Student: The target is the bacterial flagellar assembly factor FliW: MKLVSRQFGEVDYVEENILHFSAGLIGFETFQRYLLINSDEEIFYWLVSVDEPEIVFPIFPVKLLQSEYPAVENSEEFAIVRLAKEPSDITVNLKAPLYVNMQEKKGFQKILDSDIFPIDYKLFIQEEG

The starting minibinder is: SLQARVKRLMRRVMAGAGEEEIEELLEMADELLEEVEEEIEEVDDDDDEARRYILKMLKNLLYIMRRVLRRRRQ

The predicted pose of the binder on its target:
């Protein structure tokens, strides 16, 4: 199977590559079938709709940003990235993460109950460790 | 490429590292940081805005990974 987009060109995939978001993403609920693209030449992971390939979400693993975060068994947490002209203005949405089960090829988006997680967390906080 | 090397480091950090591997990964991060900073200085006099953007992102990503590894090391 082939996905064709302006951003990725032609991407070959098999059915087993498709992640199923049965409830969709907030604001994009009618799109349920996604590819997760994680190439060595890309800083972000990319979630791309197979049915509408111009619908693309840059995402970033939350475990690199938070040592404690609400977890779901057998799932990884990703935050949707809001890109910006300056790297220092890039933010991620820690309030509404994606949970992805790579074994079952299923995912969902949840709005967390806690108010400590912002929708606009600065991805690049300049702290020298 | 530099991006690919940083991304491979990121994948190893994401996979969870034991104590021996943490020291190896910290050394790799420090080496990559030095290379990124050197390239930032070399490209700074150019009009290549896109390359500078990528280098700044790689630098910050390496800082994030060092912070994670240092926390795991205790």
């Amino acid at each position: 199977m082939k996905l064709v987009s302006r951003q990725f060109g032609e991407v070959d995939y098999v059915e087993e590559n498709i992640l199923h978001f049965s409830a969709g993403l907030i604001g994009f609920e009618t799109f349920q079938r996604y590819l997760l693209i994680n190439s060595d030449e890309e800083i972000f992971y990319w979630l791309v709709s197979v049915d509408e390939p111009e619908i693309v979400f840059p995402i970033f693993p939350v475990k690199l940003l938070q040592s404690e975060y609400p977890a779901v068994e057998n799932s990884e947490e990703f935050a949707i990235v809001r890109l910006a002209k300056e790297p220092s203005d890039i933010t991620v949405n820690l309030k509404a993460p994606l949970y992805v089960n790579m074994q079952e090829k299923k995912g969902f988006q949840k709005i967390l109950d806690s108010d400590i997680f912002p929708i606009d967390y600065k991805l690049f906080i300049q702290e020298e460790g | 490429s530099l991006q690919a090397r940083v991304k491979r480091l990121m994948r190893r950090v994401m996979a969870g590292a034991g104590e021996e591997e943490i020291e190896e990964l910290l050394e790799m991060a420090d080496e990559l940081l030095e290379e990124v900073e050197e390239e930032i200085e070399e490209v700074d006099d150019d009009d290549d805005e896109a390359r500078r953007y990528i280098l700044k992102m790689l630098k910050n990503l390496l800082y994030i990974m060092r912070r994670v590894l240092r926390r795991r090391r205790q």

Tutor: All structures and effects discussed here come from computation, and none from experiment.

Student: Is it correct to say that the Q3K+K7R variant is predicted to outperform the starting design?

Tutor: Correct, by a wide margin, and it becomes the reference. Both mutations lie in the binder's first helix. Q3 only grazes the target, whereas K3 hydrogen-bonds to the backbone of target E41 and rests against E41 and I43. R7 keeps the lysine's hydrogen bonds to target N38 and the S39 and E42 backbones, and adds packing against E42 and I43. Binder S1 loses its bond to E41. Long, positive side chains plausibly suit this acidic loop, though neither mutation can be credited alone.

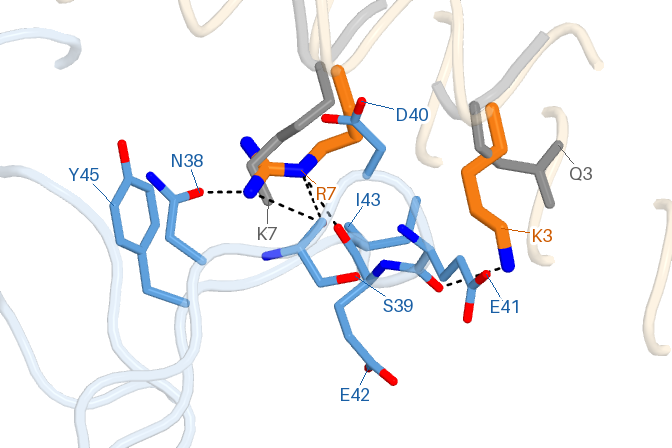
Q3K and K7R beside target residues N38 to I43, with old side chains gray, new ones orange and the target's residues blue. Throughout, dashed lines are the polar contacts of just the one model drawn; the text follows the consensus of the predictions, so the two can differ.

Student: Would R7Y+Y53E hurt the binder's grip on the target?

Tutor: Yes, predicted binding is much weaker. In the reference, R7 holds the acidic loop, while Y53, in the binder's third helix, bonds to the backbone of target A84 and lies along K85, E86 and P87. The variant cannot be placed reliably, so its contacts are unknown, but disturbing both patches may be too much.

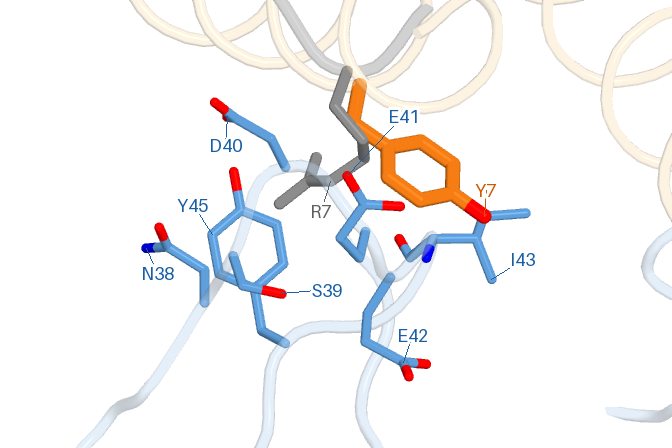
R7Y beside target residues N38 to I43 and Y45.

Student: Would R7Q+R67E help or hurt the interaction?

Tutor: It is predicted to hurt badly. R7 makes three hydrogen bonds in the reference, while third-helix R67 only brushes target L64. No dependable pose emerges for the variant. Removing two positive charges and adding a negative one probably suits this acidic site poorly.

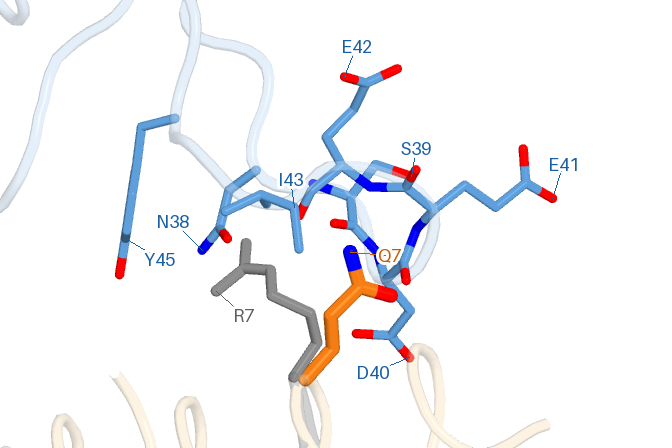
R7Q laid onto the earlier design's pose, near target residues N38 to I43.

Student: Is I64V expected to outperform the reference?

Tutor: No, it is computed to fall far short. I64, in the binder's third helix, nestles against target L64, L65 and F124. Valine is just one carbon smaller, and without a trustworthy pose, the contacts cannot explain so large a drop.

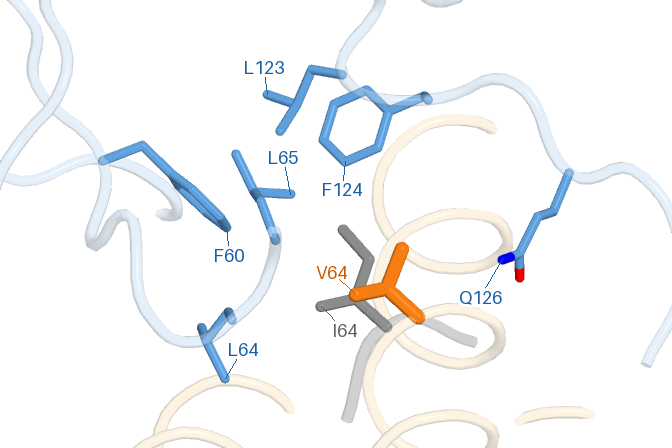
I64V among target F60, L64, L65, L123 and F124.

Student: Would V68A loosen the binder's grip?

Tutor: No, predicted binding improves, making this the new reference. Alanine keeps the valine's contact with target L64, and binder I64, one turn back along the third helix, gains contacts with target F60 and L123. The smaller side chain may let the helix settle more snugly into this hydrophobic patch.

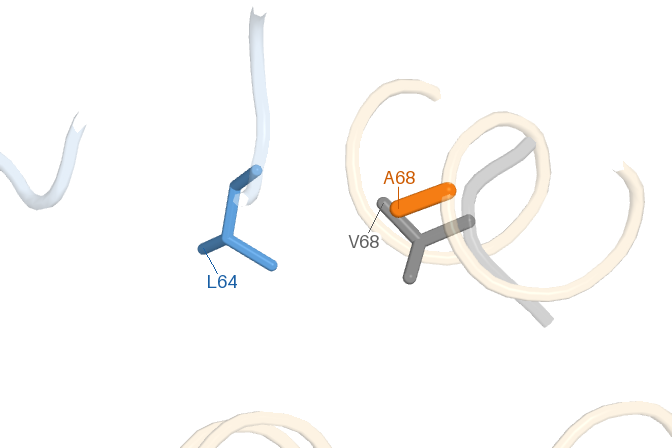
V68A next to target L64.

Student: Would R8L+Y53R help or hurt?

Tutor: Hurt, and greatly, by the prediction. First-helix R8 only skims target D40, and leucine finds no lasting contact. R53 loses the tyrosine's bond to target A84 and its packing along K85 to P87. Binder K3 also slips off target E41 and I43, and a few new contacts elsewhere do not compensate. Losing an aromatic ring against proline is a plausible cause, though it is not isolated.

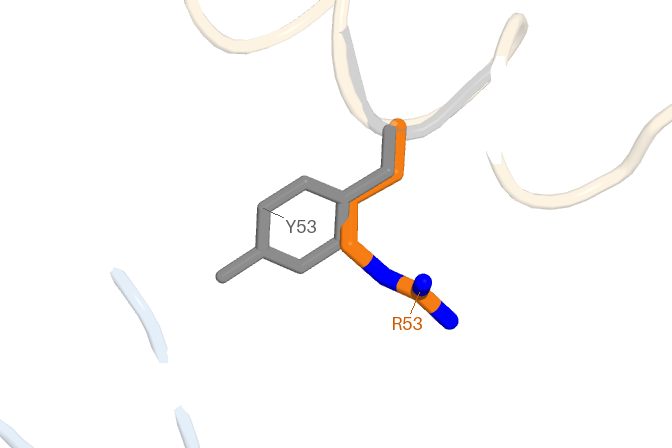
Y53R with the old binder laid onto the new pose and no target residue near enough to draw.

Student: Is it correct to expect R11L to outperform the reference?

Tutor: No, its predicted binding is far poorer. First-helix R11 forms a salt bridge with target D40 and a hydrogen bond to the N38 backbone. Leucine's side chain can make neither and merely grazes target Y45. Binder R7 also loses target I43, and binder M10 loses F60 and P61, suggesting that R11 helps seat the whole helix.

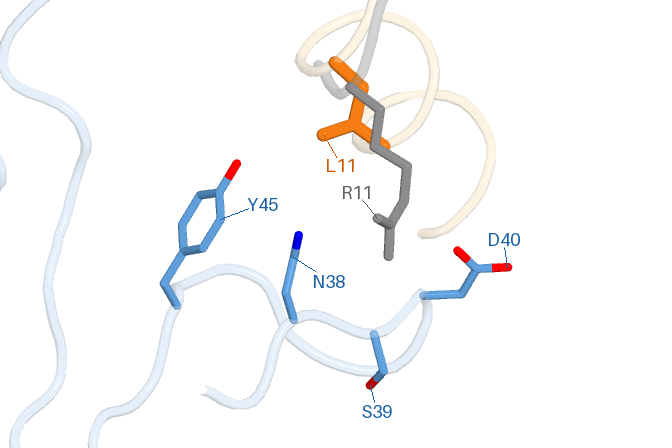
R11L near target N38, S39, D40 and Y45.

Student: Would A4G+L58A weaken the binder's hold?

Tutor: Yes, sharply, according to the prediction. First-helix A4 lightly touches target D40 and E41, and third-helix L58 leans on target I43. Neither replacement keeps a steady contact. Lost hydrophobic packing could be responsible, as could glycine's tendency to destabilize helices.

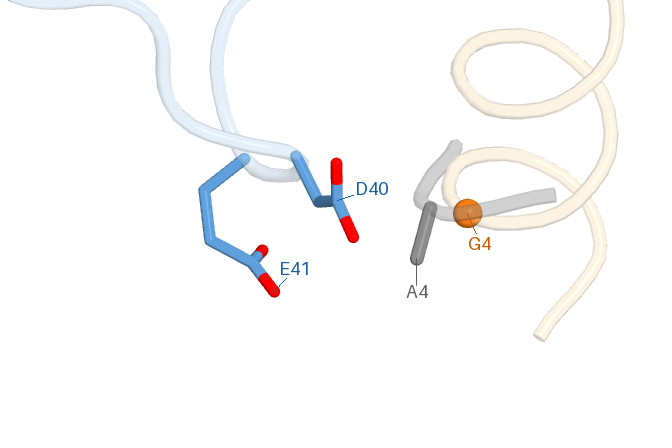
A4G beside target D40 and E41.

Student: Would R67Y help or hurt the interaction?

Tutor: It is modelled to hurt a great deal. In the current reference, binder R67 lies against target I125, while tyrosine finds no stable partner. Binder R7 and R71 each gain a contact, to no avail. A flexible, positive side chain may fit better here, near target E127.

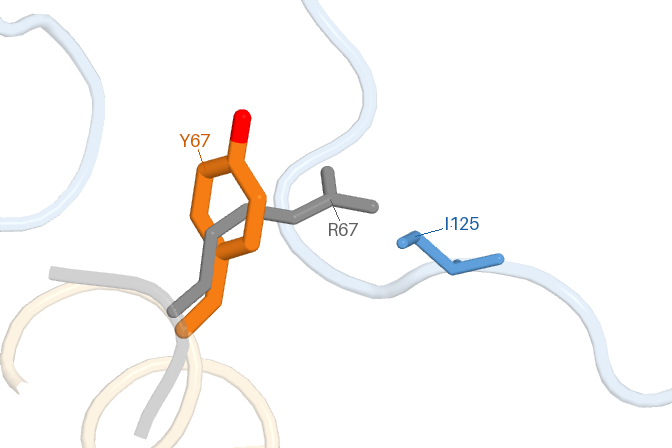
R67Y with target I125.

Student: Is R7K+M57Y predicted to beat the reference?

Tutor: No, it underperforms by a long way. K7 keeps the loop hydrogen bonds but trades packing on target I43 for E42. Third-helix M57 sits among target I43, F44, P87, I90 and F124; tyrosine gains a bond to the I43 backbone but loses P87. That greasy pocket may prefer pliable methionine, although the lysine could share the blame.

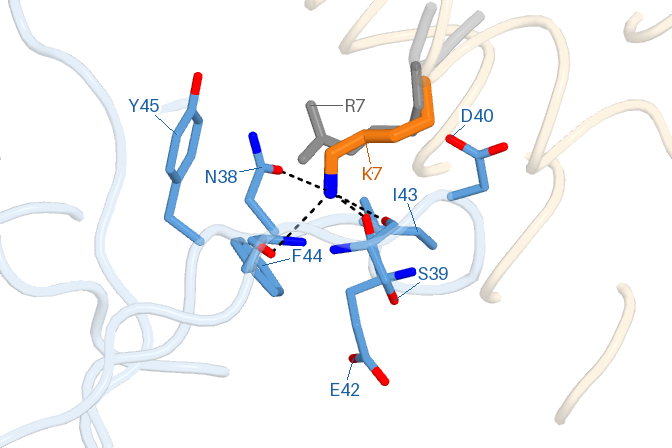
R7K with target N38, S39, D40, E42 and I43.

Student: Would L61A+Y63H hurt the binder's grip?

Tutor: Yes, computed binding drops steeply. Both mutations are in the third helix. L61 spans target I43 and F60, but alanine reaches only I43, and binder K3 and R7 lose their own packing on I43. Position 63 makes no steady contact either way, so the shortened leucine is the likelier, though unproven, cause.

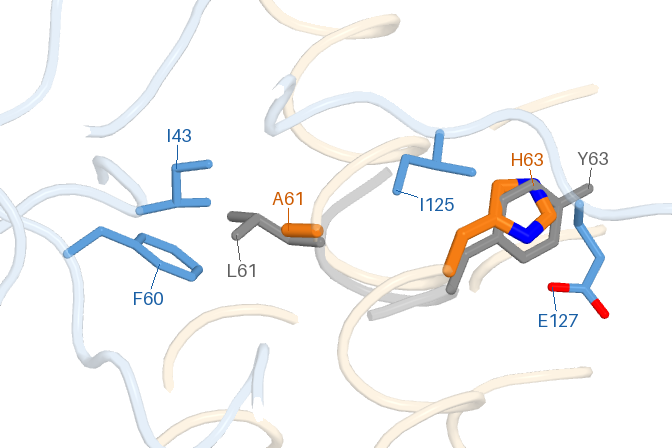
L61A and Y63H with target I43, F60, I125 and E127.

Student: Would K3F+R7Q help or hurt?

Tutor: It is expected to hurt severely. Binder K3 and R7 both donate hydrogen bonds to the target's acidic loop. Phenylalanine's side chain cannot do so, glutamine is shorter than arginine, and both charges vanish. That explanation remains an inference, since the variant's placement is uncertain.

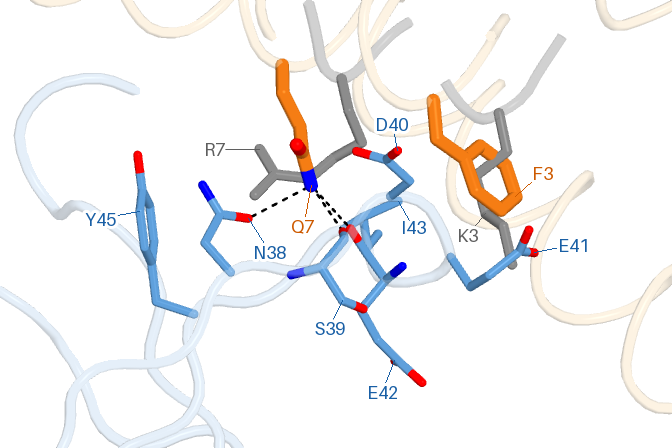
K3F and R7Q beside target residues N38 to I43.

Student: Is it correct to say that R67Y+R72D outperforms the reference?

Tutor: No, it is predicted to underperform. Y67 gives up target I125 and only brushes L64 and L65. Near the binder's end, R72 sits close to the similarly charged target K63; aspartate removes that repulsion but forms no lasting contact. Binder R71 gains backbone bonds to target K63 and Q66. The loss is milder than with R67Y alone, so R72D may offset some of it.

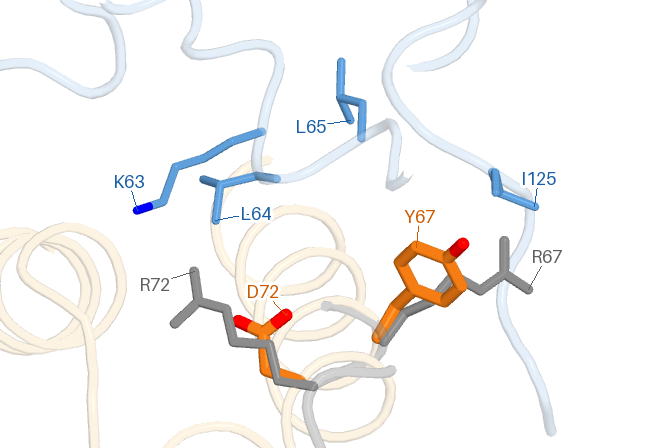
R67Y and R72D with target K63, L64, L65 and I125.

Student: Would R7H+R72E weaken the grip?

Tutor: Yes, modelled binding weakens. H7 preserves the three loop hydrogen bonds but loses target I43, and binder M10 loses target F60 and P61. E72 hardly reaches target K63. Arginine's length and charge may matter beyond its hydrogen bonds, though the two mutations cannot be separated.

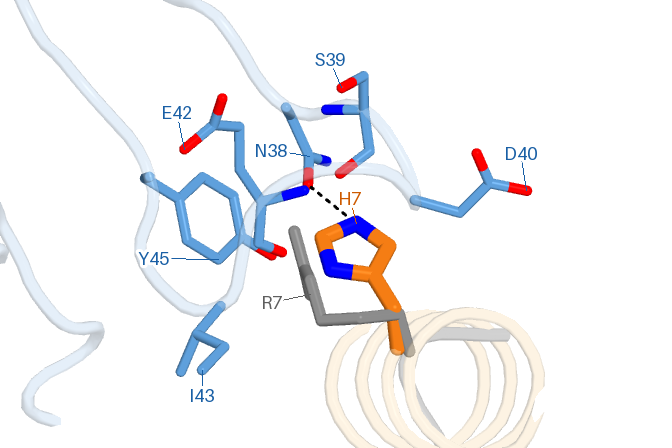
R7H with target N38, S39, D40, E42 and I43.

Student: Would K3R+R7K help or hurt the interaction?

Tutor: Hurt, in the prediction, despite the unchanged charge. R3 makes the same contacts as K3, while K7 keeps the hydrogen bonds but no longer reaches target I43. A new salt bridge from binder R67 to target E127 does not rescue it. This again hints that arginine's packing matters at position 7.

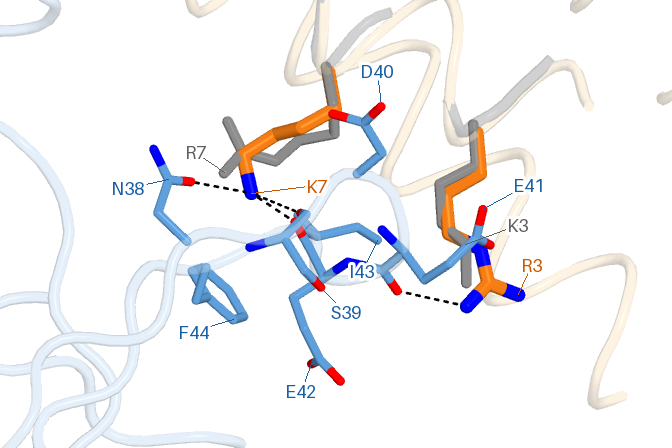
K3R and R7K beside target residues N38 to F44.

Student: Is N60G+Y63N expected to outperform the reference?

Tutor: Yes, predicted binding is better, and it becomes the reference. In the third helix, N60 rests on target F124, which glycine scarcely touches, and position 63 has no steady contact before or after. The only gain is binder R7 packing against target E42, so the contacts do not really explain the improvement.

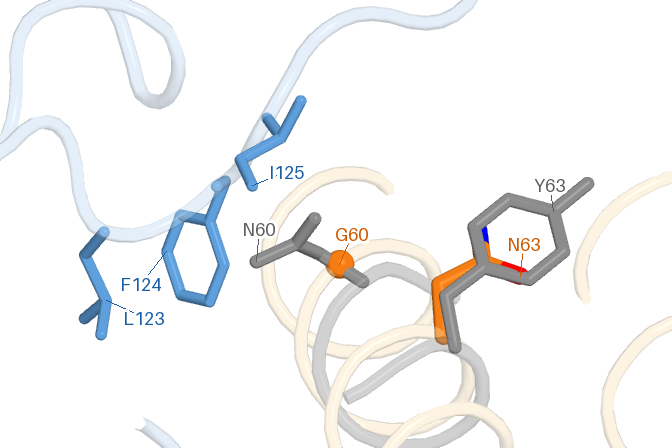
N60G and Y63N near target L123, F124 and I125.

Student: Would R11T+M57F hurt the binder's hold?

Tutor: Yes, it is predicted to weaken binding. T11 loses the arginine's links to target N38 and D40, although binder R8 takes up a salt bridge with D40. F57 stays in the methionine's pocket but misses target P87, and binder L58 loses target I43. Either mutation could account for the decline.

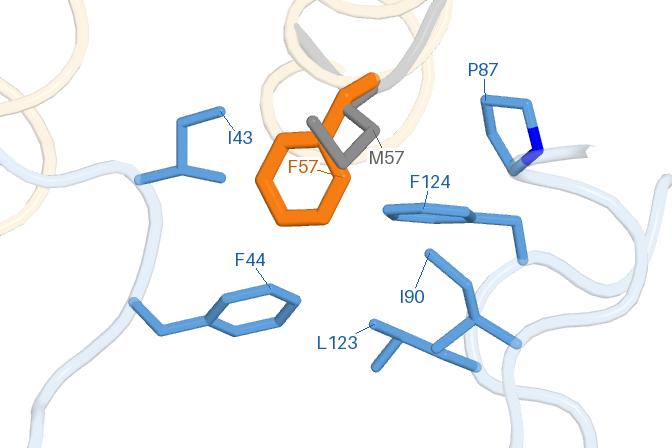
M57F among target I43, F44, P87, I90 and F124.

Student: Would D45A+I64V help or hurt?

Tutor: Neither, really: predicted binding is about the same, and the reference stays. Binder position 45 is in a loop with no steady target contact. V64 keeps target F60, L64, L65 and F124 but loses L123, while binder M57 loses target I43. Given the earlier I64V result, valine's cost seems to depend on the surrounding sequence.

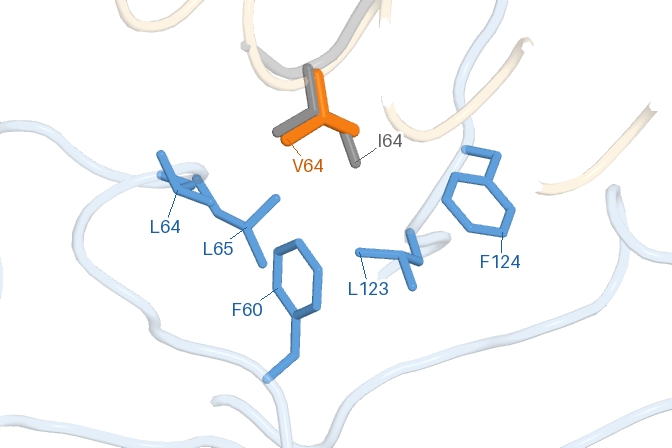
I64V with target F60, L64, L65, L123 and F124.

Student: Is it correct to say that L25M+I64V outperforms the reference?

Tutor: No, computed binding is on par, so neither mutation is kept. Position 25, in the binder's second helix, does not engage the target with either side chain. V64 again gives up only target L123, which this design appears to tolerate.

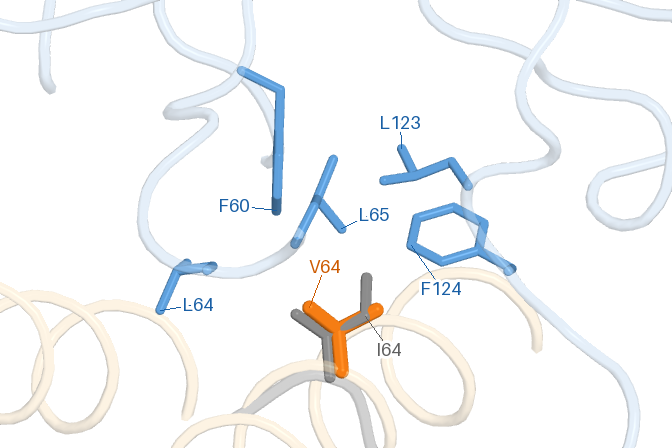
I64V surrounded by target F60, L64, L65, L123 and F124.

Student: Which design is best overall?

Tutor: The one carrying Q3K+K7R+N60G+Y63N+V68A, which has a confidently modelled interface and is predicted to bind far better than the start: SLKARVRRLMRRVMAGAGEEEIEELLEMADELLEEVEEEIEEVDDDDDEARRYILKMLKGLLNIMRRALRRRRQ

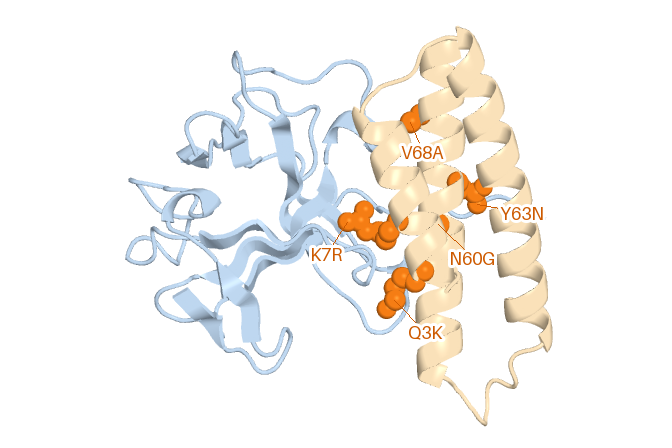
The whole final complex, with the target pale blue, the binder pale orange and side chains that differ from the start as orange spheres.

Student: What does this target want from a binder?

Tutor: The predictions favor positive hydrogen-bond donors on the first helix, facing the target's acidic loop from N38 to E42: lysine at 3 and arginine at 7 and 11. Next to them, binder M10 and M14, never varied here, cover target P61 and L64.

On the third helix, they favor Y53 along target A84 to P87, flexible M57 in the hydrophobic pocket, and L58 and L61 against target I43 and F60. Binder position 64 suits isoleucine, with valine tolerated only in some backgrounds, and R67 reaches target I125 and E127. Small alanine is preferred to valine at 68, while G60 and N63 help as a pair for unclear reasons.

They disfavor replacing the arginines at 7, 11 or 67, putting a charge at 53 or a ring at 57, and trimming the leucines at 58 and 61. Of these warnings, only those for 11 and 67 rest on single mutations; the others are inferred from paired changes.